# Designing a minibinder for a Pseudomonadota ATPase

The target is an ATPase from Pseudomonadota, possibly a single domain of it.

Target sequence: MEDESWNIYYYRDKDQVEVDFILENHSRKIIGIEVKASQTVFNQDFRGLRKLATLADKNWISGIVLYSGDKCLSFGDNLWAIPLSFLD

Starting minibinder: MSRRDRREFLFNAVRAFVLALSLRSQGESEETIQRRVARALDKVMEYAPGLSPDEVLRELERVLERFKELFPGIDAEFVKRILRRAFERIRRR

A model of the two together, with the target as the first chain:
Amino acid sequence: MEDESWNIYYYRDKDQVEVDFILENHSRKIIGIEVKASQTVFNQDFRGLRKLATLADKNWISGIVLYSGDKCLSFGDNLWAIPLSFLD
Amino acid sequence: MSRRDRREFLFNAVRAFVLALSLRSQGESEETIQRRVARALDKVMEYAPGLSPDEVLRELERVLERFKELFPGIDAEFVKRILRRAFERIRRR
């Protein structure tokens, strides 16, 4: 069982990368997260996460859009849309 | 609560949690953090018109535990403390 802590960063308006926050562990591994009120997601909604993944390179784990839809969807490349309703 | 209100409630709840954690990462004092979070909670309460402040706080703490299940590394105890302080500020307004 991993015993690790994650730091969280509010990550807005940093040049060309627009994601809502980042989880980073002691090994410098990165999960990027966007939060949207929309019930639908499209490939363009992952644009910021894809840029972050490129910057993180080998440290990238996954990107997540938390959204208002009903289904957990894979967009490939360790990119996922996960319903905010999972928090209900 | 309508489906739309529930979606907006959850969206604004997550934004409030992230705000608290982000401000701490930036080195802000807990006094500043709870003040900023109290303002964010106005949006949360806007989408919970049938709930008292105590009911909203209980719902937020429940959502926070679920948020921790998705992201186990976050400091949920810190966020919970900030939420409680922010609601005390709201009651005094």

All structures here are computer models, and every outcome is a prediction drawn from them, not a measurement.

## Val18→Leu and Ser22→Ala

What do Val18→Leu and Ser22→Ala do in the binder's first helix?

Result: The candidate ranks higher and becomes the parent sequence. Leu18 keeps valine's contact with target Phe21 and trades Tyr10 for Ile8. Ser22 touched only target Tyr10, whereas Ala22 also nestles against Ile8, Tyr9 and Phe21. Elsewhere, binder Gly73 gains a backbone hydrogen bond to target Trp6, while binder Phe67 and Phe71 lose some packing. Greasier side chains plausibly suit these nonpolar strand residues, though neither edit can be credited alone.

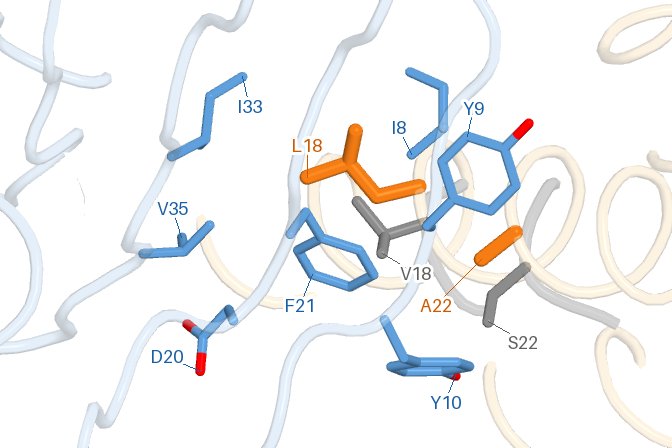
Val18→Leu and Ser22→Ala near target Ile8, Tyr9, Tyr10 and Phe21, with old side chains gray, new ones orange and target residues blue. The close-ups each come from a single predicted structure, whose polar contacts are dashed; a bond that most other predictions lack is treated as absent in the text.

## Arg36→Leu

Does Arg36→Leu, in the binder's second helix, make a difference?

Result: The ranking is about the same, so the parent sequence stays. Neither side chain holds a steady contact with the target. Binder Arg62 loses its salt bridge to target Asp88, at no apparent cost.

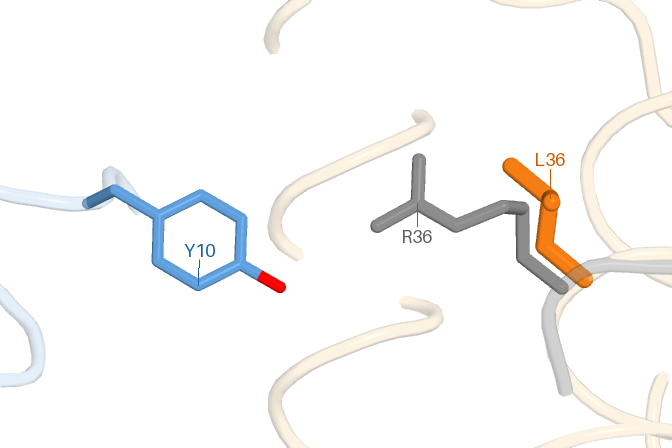
Arg36→Leu, shown with target Tyr10.

## Pro72→Gln and Gly73→Gln

How does the loop after the binder's third helix take Pro72→Gln and Gly73→Gln?

Result: This candidate ranks lower and is set aside. Position 72 has no lasting target contact either way. Gln73 rests against target Trp6 but lacks glycine's backbone hydrogen bond to it. Binder Leu18 also leaves target Ile8, and binder Phe71 leaves target Leu23. Proline and glycine have distinctive backbone preferences, so replacing both may reshape the loop.

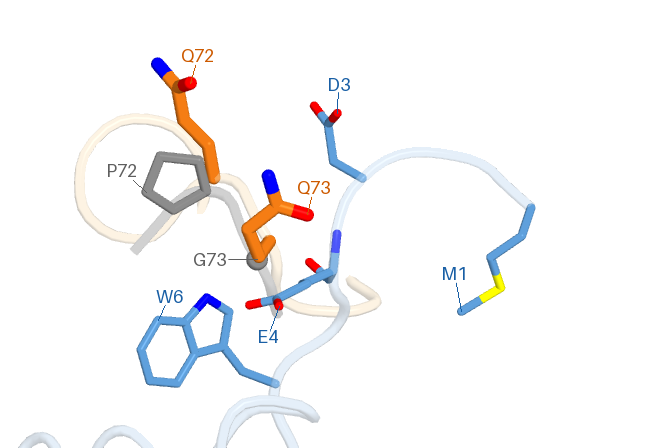
Pro72→Gln and Gly73→Gln beside target Glu4 and Trp6.

## Gly73→Ala

What about Gly73→Ala alone in that loop?

Result: It ranks level with the parent sequence and is not kept. Alanine also exchanges the hydrogen bond for packing on target Trp6, and binder Phe71 again leaves target Leu23. Those losses therefore seem insufficient to explain the previous drop, which may reflect glutamine's bulk or the missing proline.

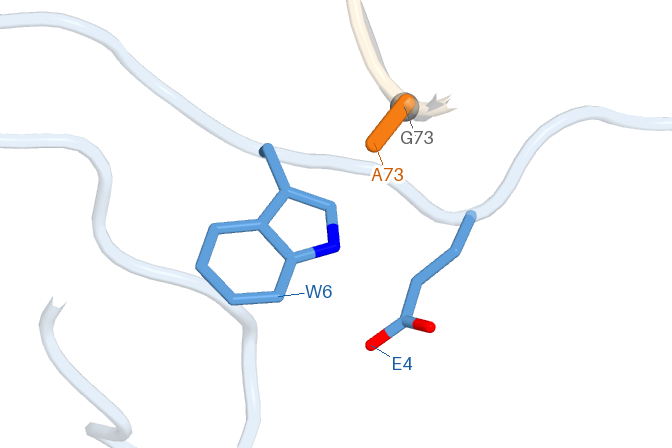
Gly73→Ala beside target Glu4 and Trp6.

## Phe11→Tyr

What comes of adding a hydroxyl in the first helix with Phe11→Tyr?

Result: Tyrosine ranks higher, giving a new parent sequence. Both rings lie against target Val35, Lys36, Ala37 and Leu84, so the contacts do not explain the gain. A ring with a polar tip may suit this nonpolar patch at the end of a strand, but no new hydrogen bond appears.

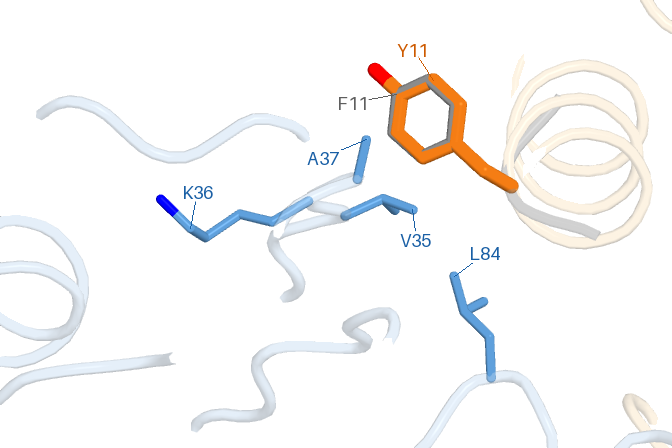
Phe11→Tyr against target Val35, Lys36, Ala37 and Leu84.

## Leu10→Arg

How does the neighbouring first-helix position respond to Leu10→Arg?

Result: The candidate ranks far lower and is dropped. Leucine sat against target Leu84. Arginine retains that contact, reaches Ser85 and forms a salt bridge with Asp88, while binder Arg62 loses its own bridge there. The likely cost is putting a charge where two leucines met, which the added contacts do not repay.

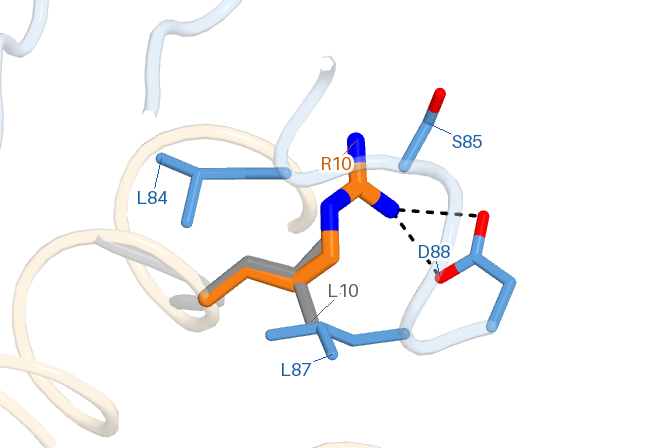
Leu10→Arg near target Leu84, Ser85 and Asp88.

## Tyr11→Ile and Phe71→His

What follows from Tyr11→Ile in the first helix together with Phe71→His in the loop?

Result: The pair ranks far lower, and the parent sequence stands. Tyr11 covered target Val35, Lys36, Ala37 and Leu84, while Phe71 lay against target Leu23, Ile33 and Ile64. The candidate cannot be placed reliably on the target, so its contacts are unknown. Isoleucine's branched shape may fit poorly, or histidine may be too polar for its greasy patch.

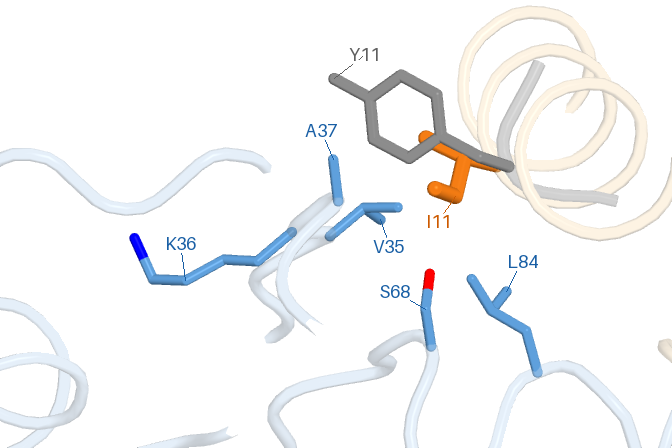
Tyr11→Ile, shown with target Val35, Lys36, Ala37 and Leu84.

## Tyr11→Glu and Arg15→Tyr

Where do Tyr11→Glu and Arg15→Tyr, a turn apart in the first helix, leave the design?

Result: It ranks far lower, and neither edit is carried forward. Glu11 still touches target Val35 and Ala37 but loses Lys36 and Leu84. Arg15 formed a salt bridge with target Asp20 and touched Val35, whereas Tyr15 meets only Phe21. Binder Val14 also comes away from target Val35 and Leu84. A charge on this nonpolar patch is a plausible cause, although the edits are not separated.

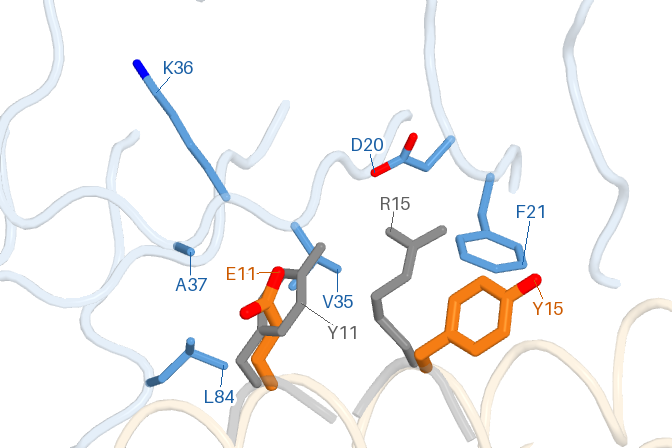
Tyr11→Glu and Arg15→Tyr near target Asp20, Phe21, Val35 and Leu84.

## Leu19→Gly

What happens when Leu19→Gly removes a side chain from the first helix?

Result: The candidate ranks higher and takes over as the parent sequence. Leu19 leaned on target Tyr10, while glycine only grazes Tyr10 and Phe21. Binder Leu23 now meets that tyrosine, and the binder's Arg62 bridge to target Asp88 disappears. Glycine usually destabilizes a helix, but here removing bulk may let the helix settle against the target's ring.

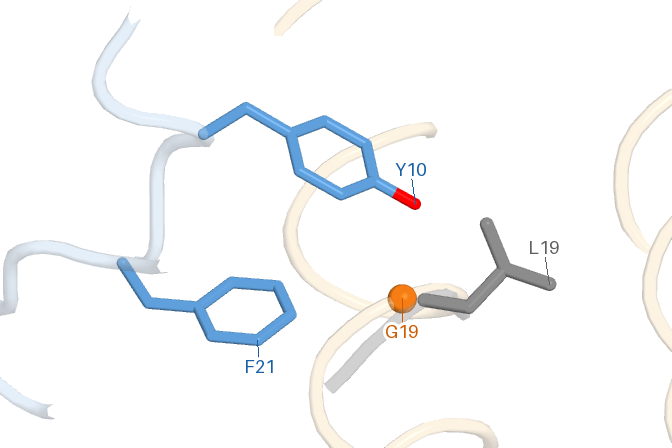
Leu19→Gly beside target Tyr10 and Phe21.

## Tyr11→Leu

How does Tyr11→Leu compare when made alone?

Result: There is little change in rank, and tyrosine stays. Leucine keeps target Ala37 and Leu84 but gives up Val35 and Lys36. Binder Arg15 swaps its bridge with target Asp20 for a hydrogen bond to the Val35 backbone, and binder Ile74 reaches target Ile8. These shifts may compensate, and a ring seems optional at position 11.

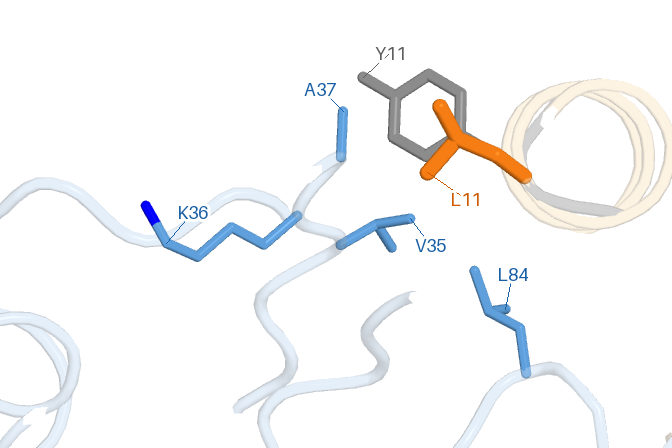
Tyr11→Leu against target Val35, Lys36, Ala37 and Leu84.

## Ala22→Asp

What does Ala22→Asp do where the first helix meets the target's strands?

Result: Aspartate ranks lower and is not adopted. It gains a hydrogen bond to the backbone of target Tyr10 and keeps Tyr9 and Phe21, but loses alanine's packing on Ile8 and Tyr10. Binder Leu18 and Leu23 also lose target Ile8 and Tyr10, respectively. A larger, charged group probably crowds this snug, nonpolar spot.

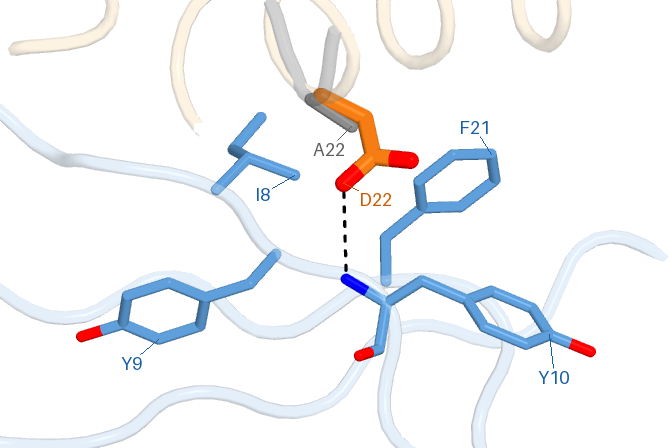
Ala22→Asp among target Ile8, Tyr9, Tyr10 and Phe21.

## Arg15→Lys

Does it matter which positive residue the first helix carries, as in Arg15→Lys?

Result: The two rank about equally, and arginine remains. Lysine still touches target Val35 but makes no salt bridge with Asp20, suggesting that the bridge adds little to predicted binding.

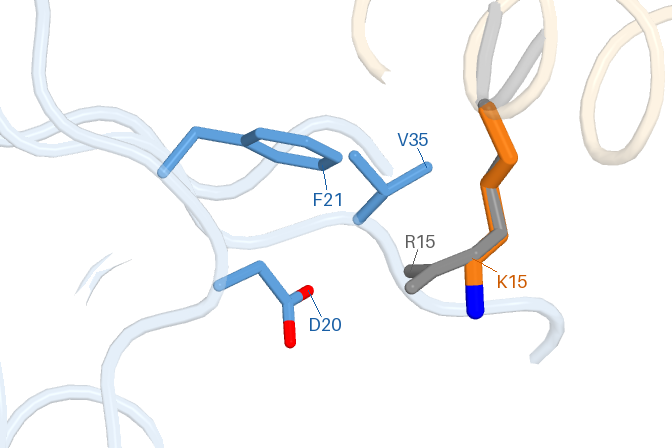
Arg15→Lys near target Asp20, Phe21 and Val35.

## Glu8→Asp

What is the effect of shortening a first-helix acid with Glu8→Asp?

Result: The ranking hardly moves, and the edit is left behind. Glutamate only brushed target Ala37, and aspartate has no steady partner, so there was probably little to lose.

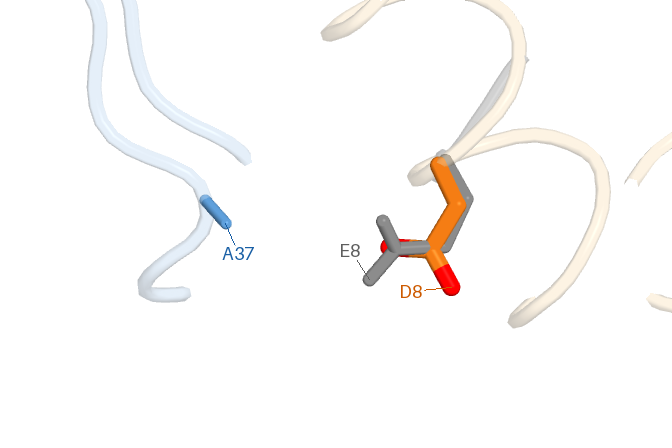
Glu8→Asp near target Ala37.

## Arg7→Ser and Phe67→Leu

How do Arg7→Ser in the first helix and Phe67→Leu in the third fare together?

Result: The candidate ranks alongside the parent sequence, which is retained. Arg7 lay against target Gln39 and Ser68, whereas serine just skims Ser68 and Leu84. Leu67 preserves phenylalanine's contact with target Leu87, and binder Leu18 shifts from target Ile8 to Ile33. Both positions appear tolerant, unless the edits offset each other.

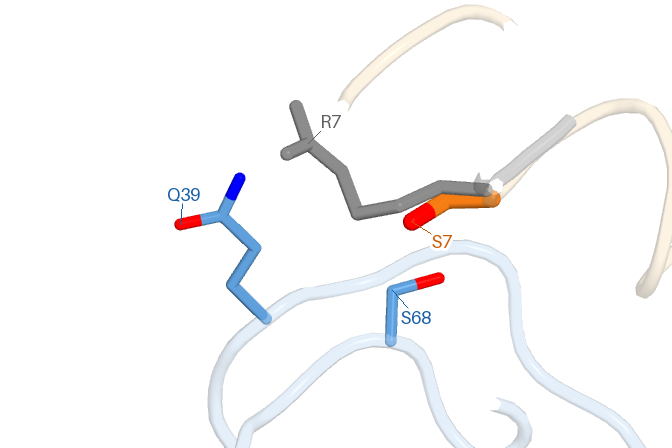
Arg7→Ser near target Gln39 and Ser68.

## Ala22→Val and Phe71→Met

What do the nonpolar edits Ala22→Val, in the first helix, and Phe71→Met, in the loop, bring?

Result: Together they rank lower and are discarded. Valine touches the same target residues as alanine, yet binder Leu18 loses target Ile8 and binder Leu23 loses target Tyr10, just as with Asp22. Met71 keeps target Ile33 but not Leu23 or Ile64. Crowding at position 22, thinner packing at 71, or both could be responsible.

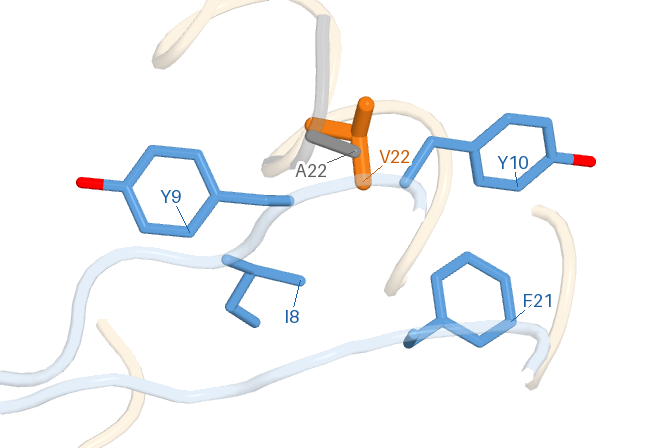
Ala22→Val among target Ile8, Tyr9, Tyr10 and Phe21.

## Arg6→Asn

What happens when Arg6→Asn removes a charge near the start of the first helix?

Result: The rank is essentially unchanged, so the parent sequence is kept. A hydrogen bond to target Asp88 replaces the salt bridge, and a neutral polar partner seems to serve about as well.

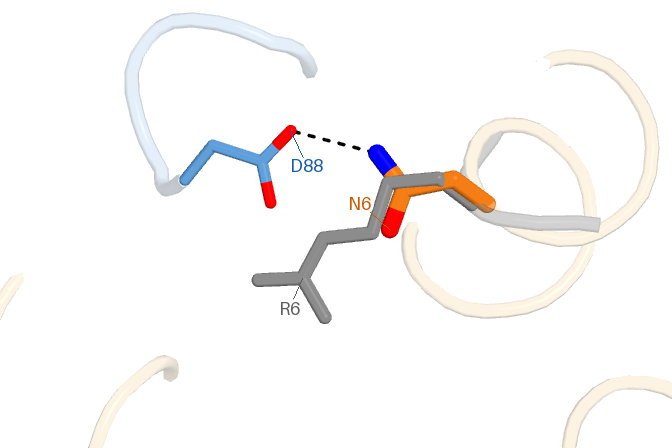
Arg6→Asn beside target Asp88.

## The final design

The best design carries Phe11→Tyr, Val18→Leu, Leu19→Gly and Ser22→Ala. It ranks far higher than the start, and its interface is predicted with confidence.

Final sequence: MSRRDRREFLYNAVRAFLGALALRSQGESEETIQRRVARALDKVMEYAPGLSPDEVLRELERVLERFKELFPGIDAEFVKRILRRAFERIRRR

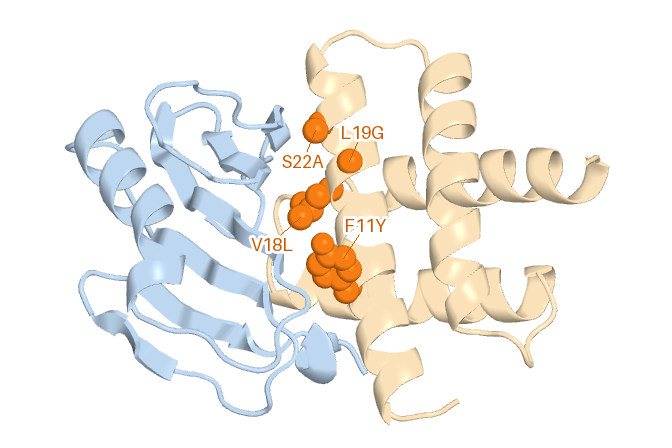
The final complex, with the target pale blue, the binder pale orange and side chains that differ from the start as orange spheres.

## What this target wants from a binder

The predictions favor a largely nonpolar interface carried by the binder's first helix. Leu10 and Val14 cover target Leu84, and position 11 takes tyrosine or leucine beside target Ala37. Leu18 and Ala22 meet target Ile8 and Phe21, and glycine at 19 appears to make room for binder Leu23 on target Tyr10.

Beyond that helix, binder Val63, Arg66 and Phe67 meet target Leu87. Binder Phe71 covers target Leu23, Ile33 and Ile64, and seems worth keeping, although it is only ever replaced alongside another edit.

The predictions disfavor arginine at binder position 10 and aspartate at 22, despite the polar bonds they add. Paired edits also suggest caution with glutamate or isoleucine at 11, valine at 22 and glutamines at 72 and 73. The salt bridges to target Asp20 and Asp88 look replaceable, so close nonpolar fit appears to matter more than extra charge pairs.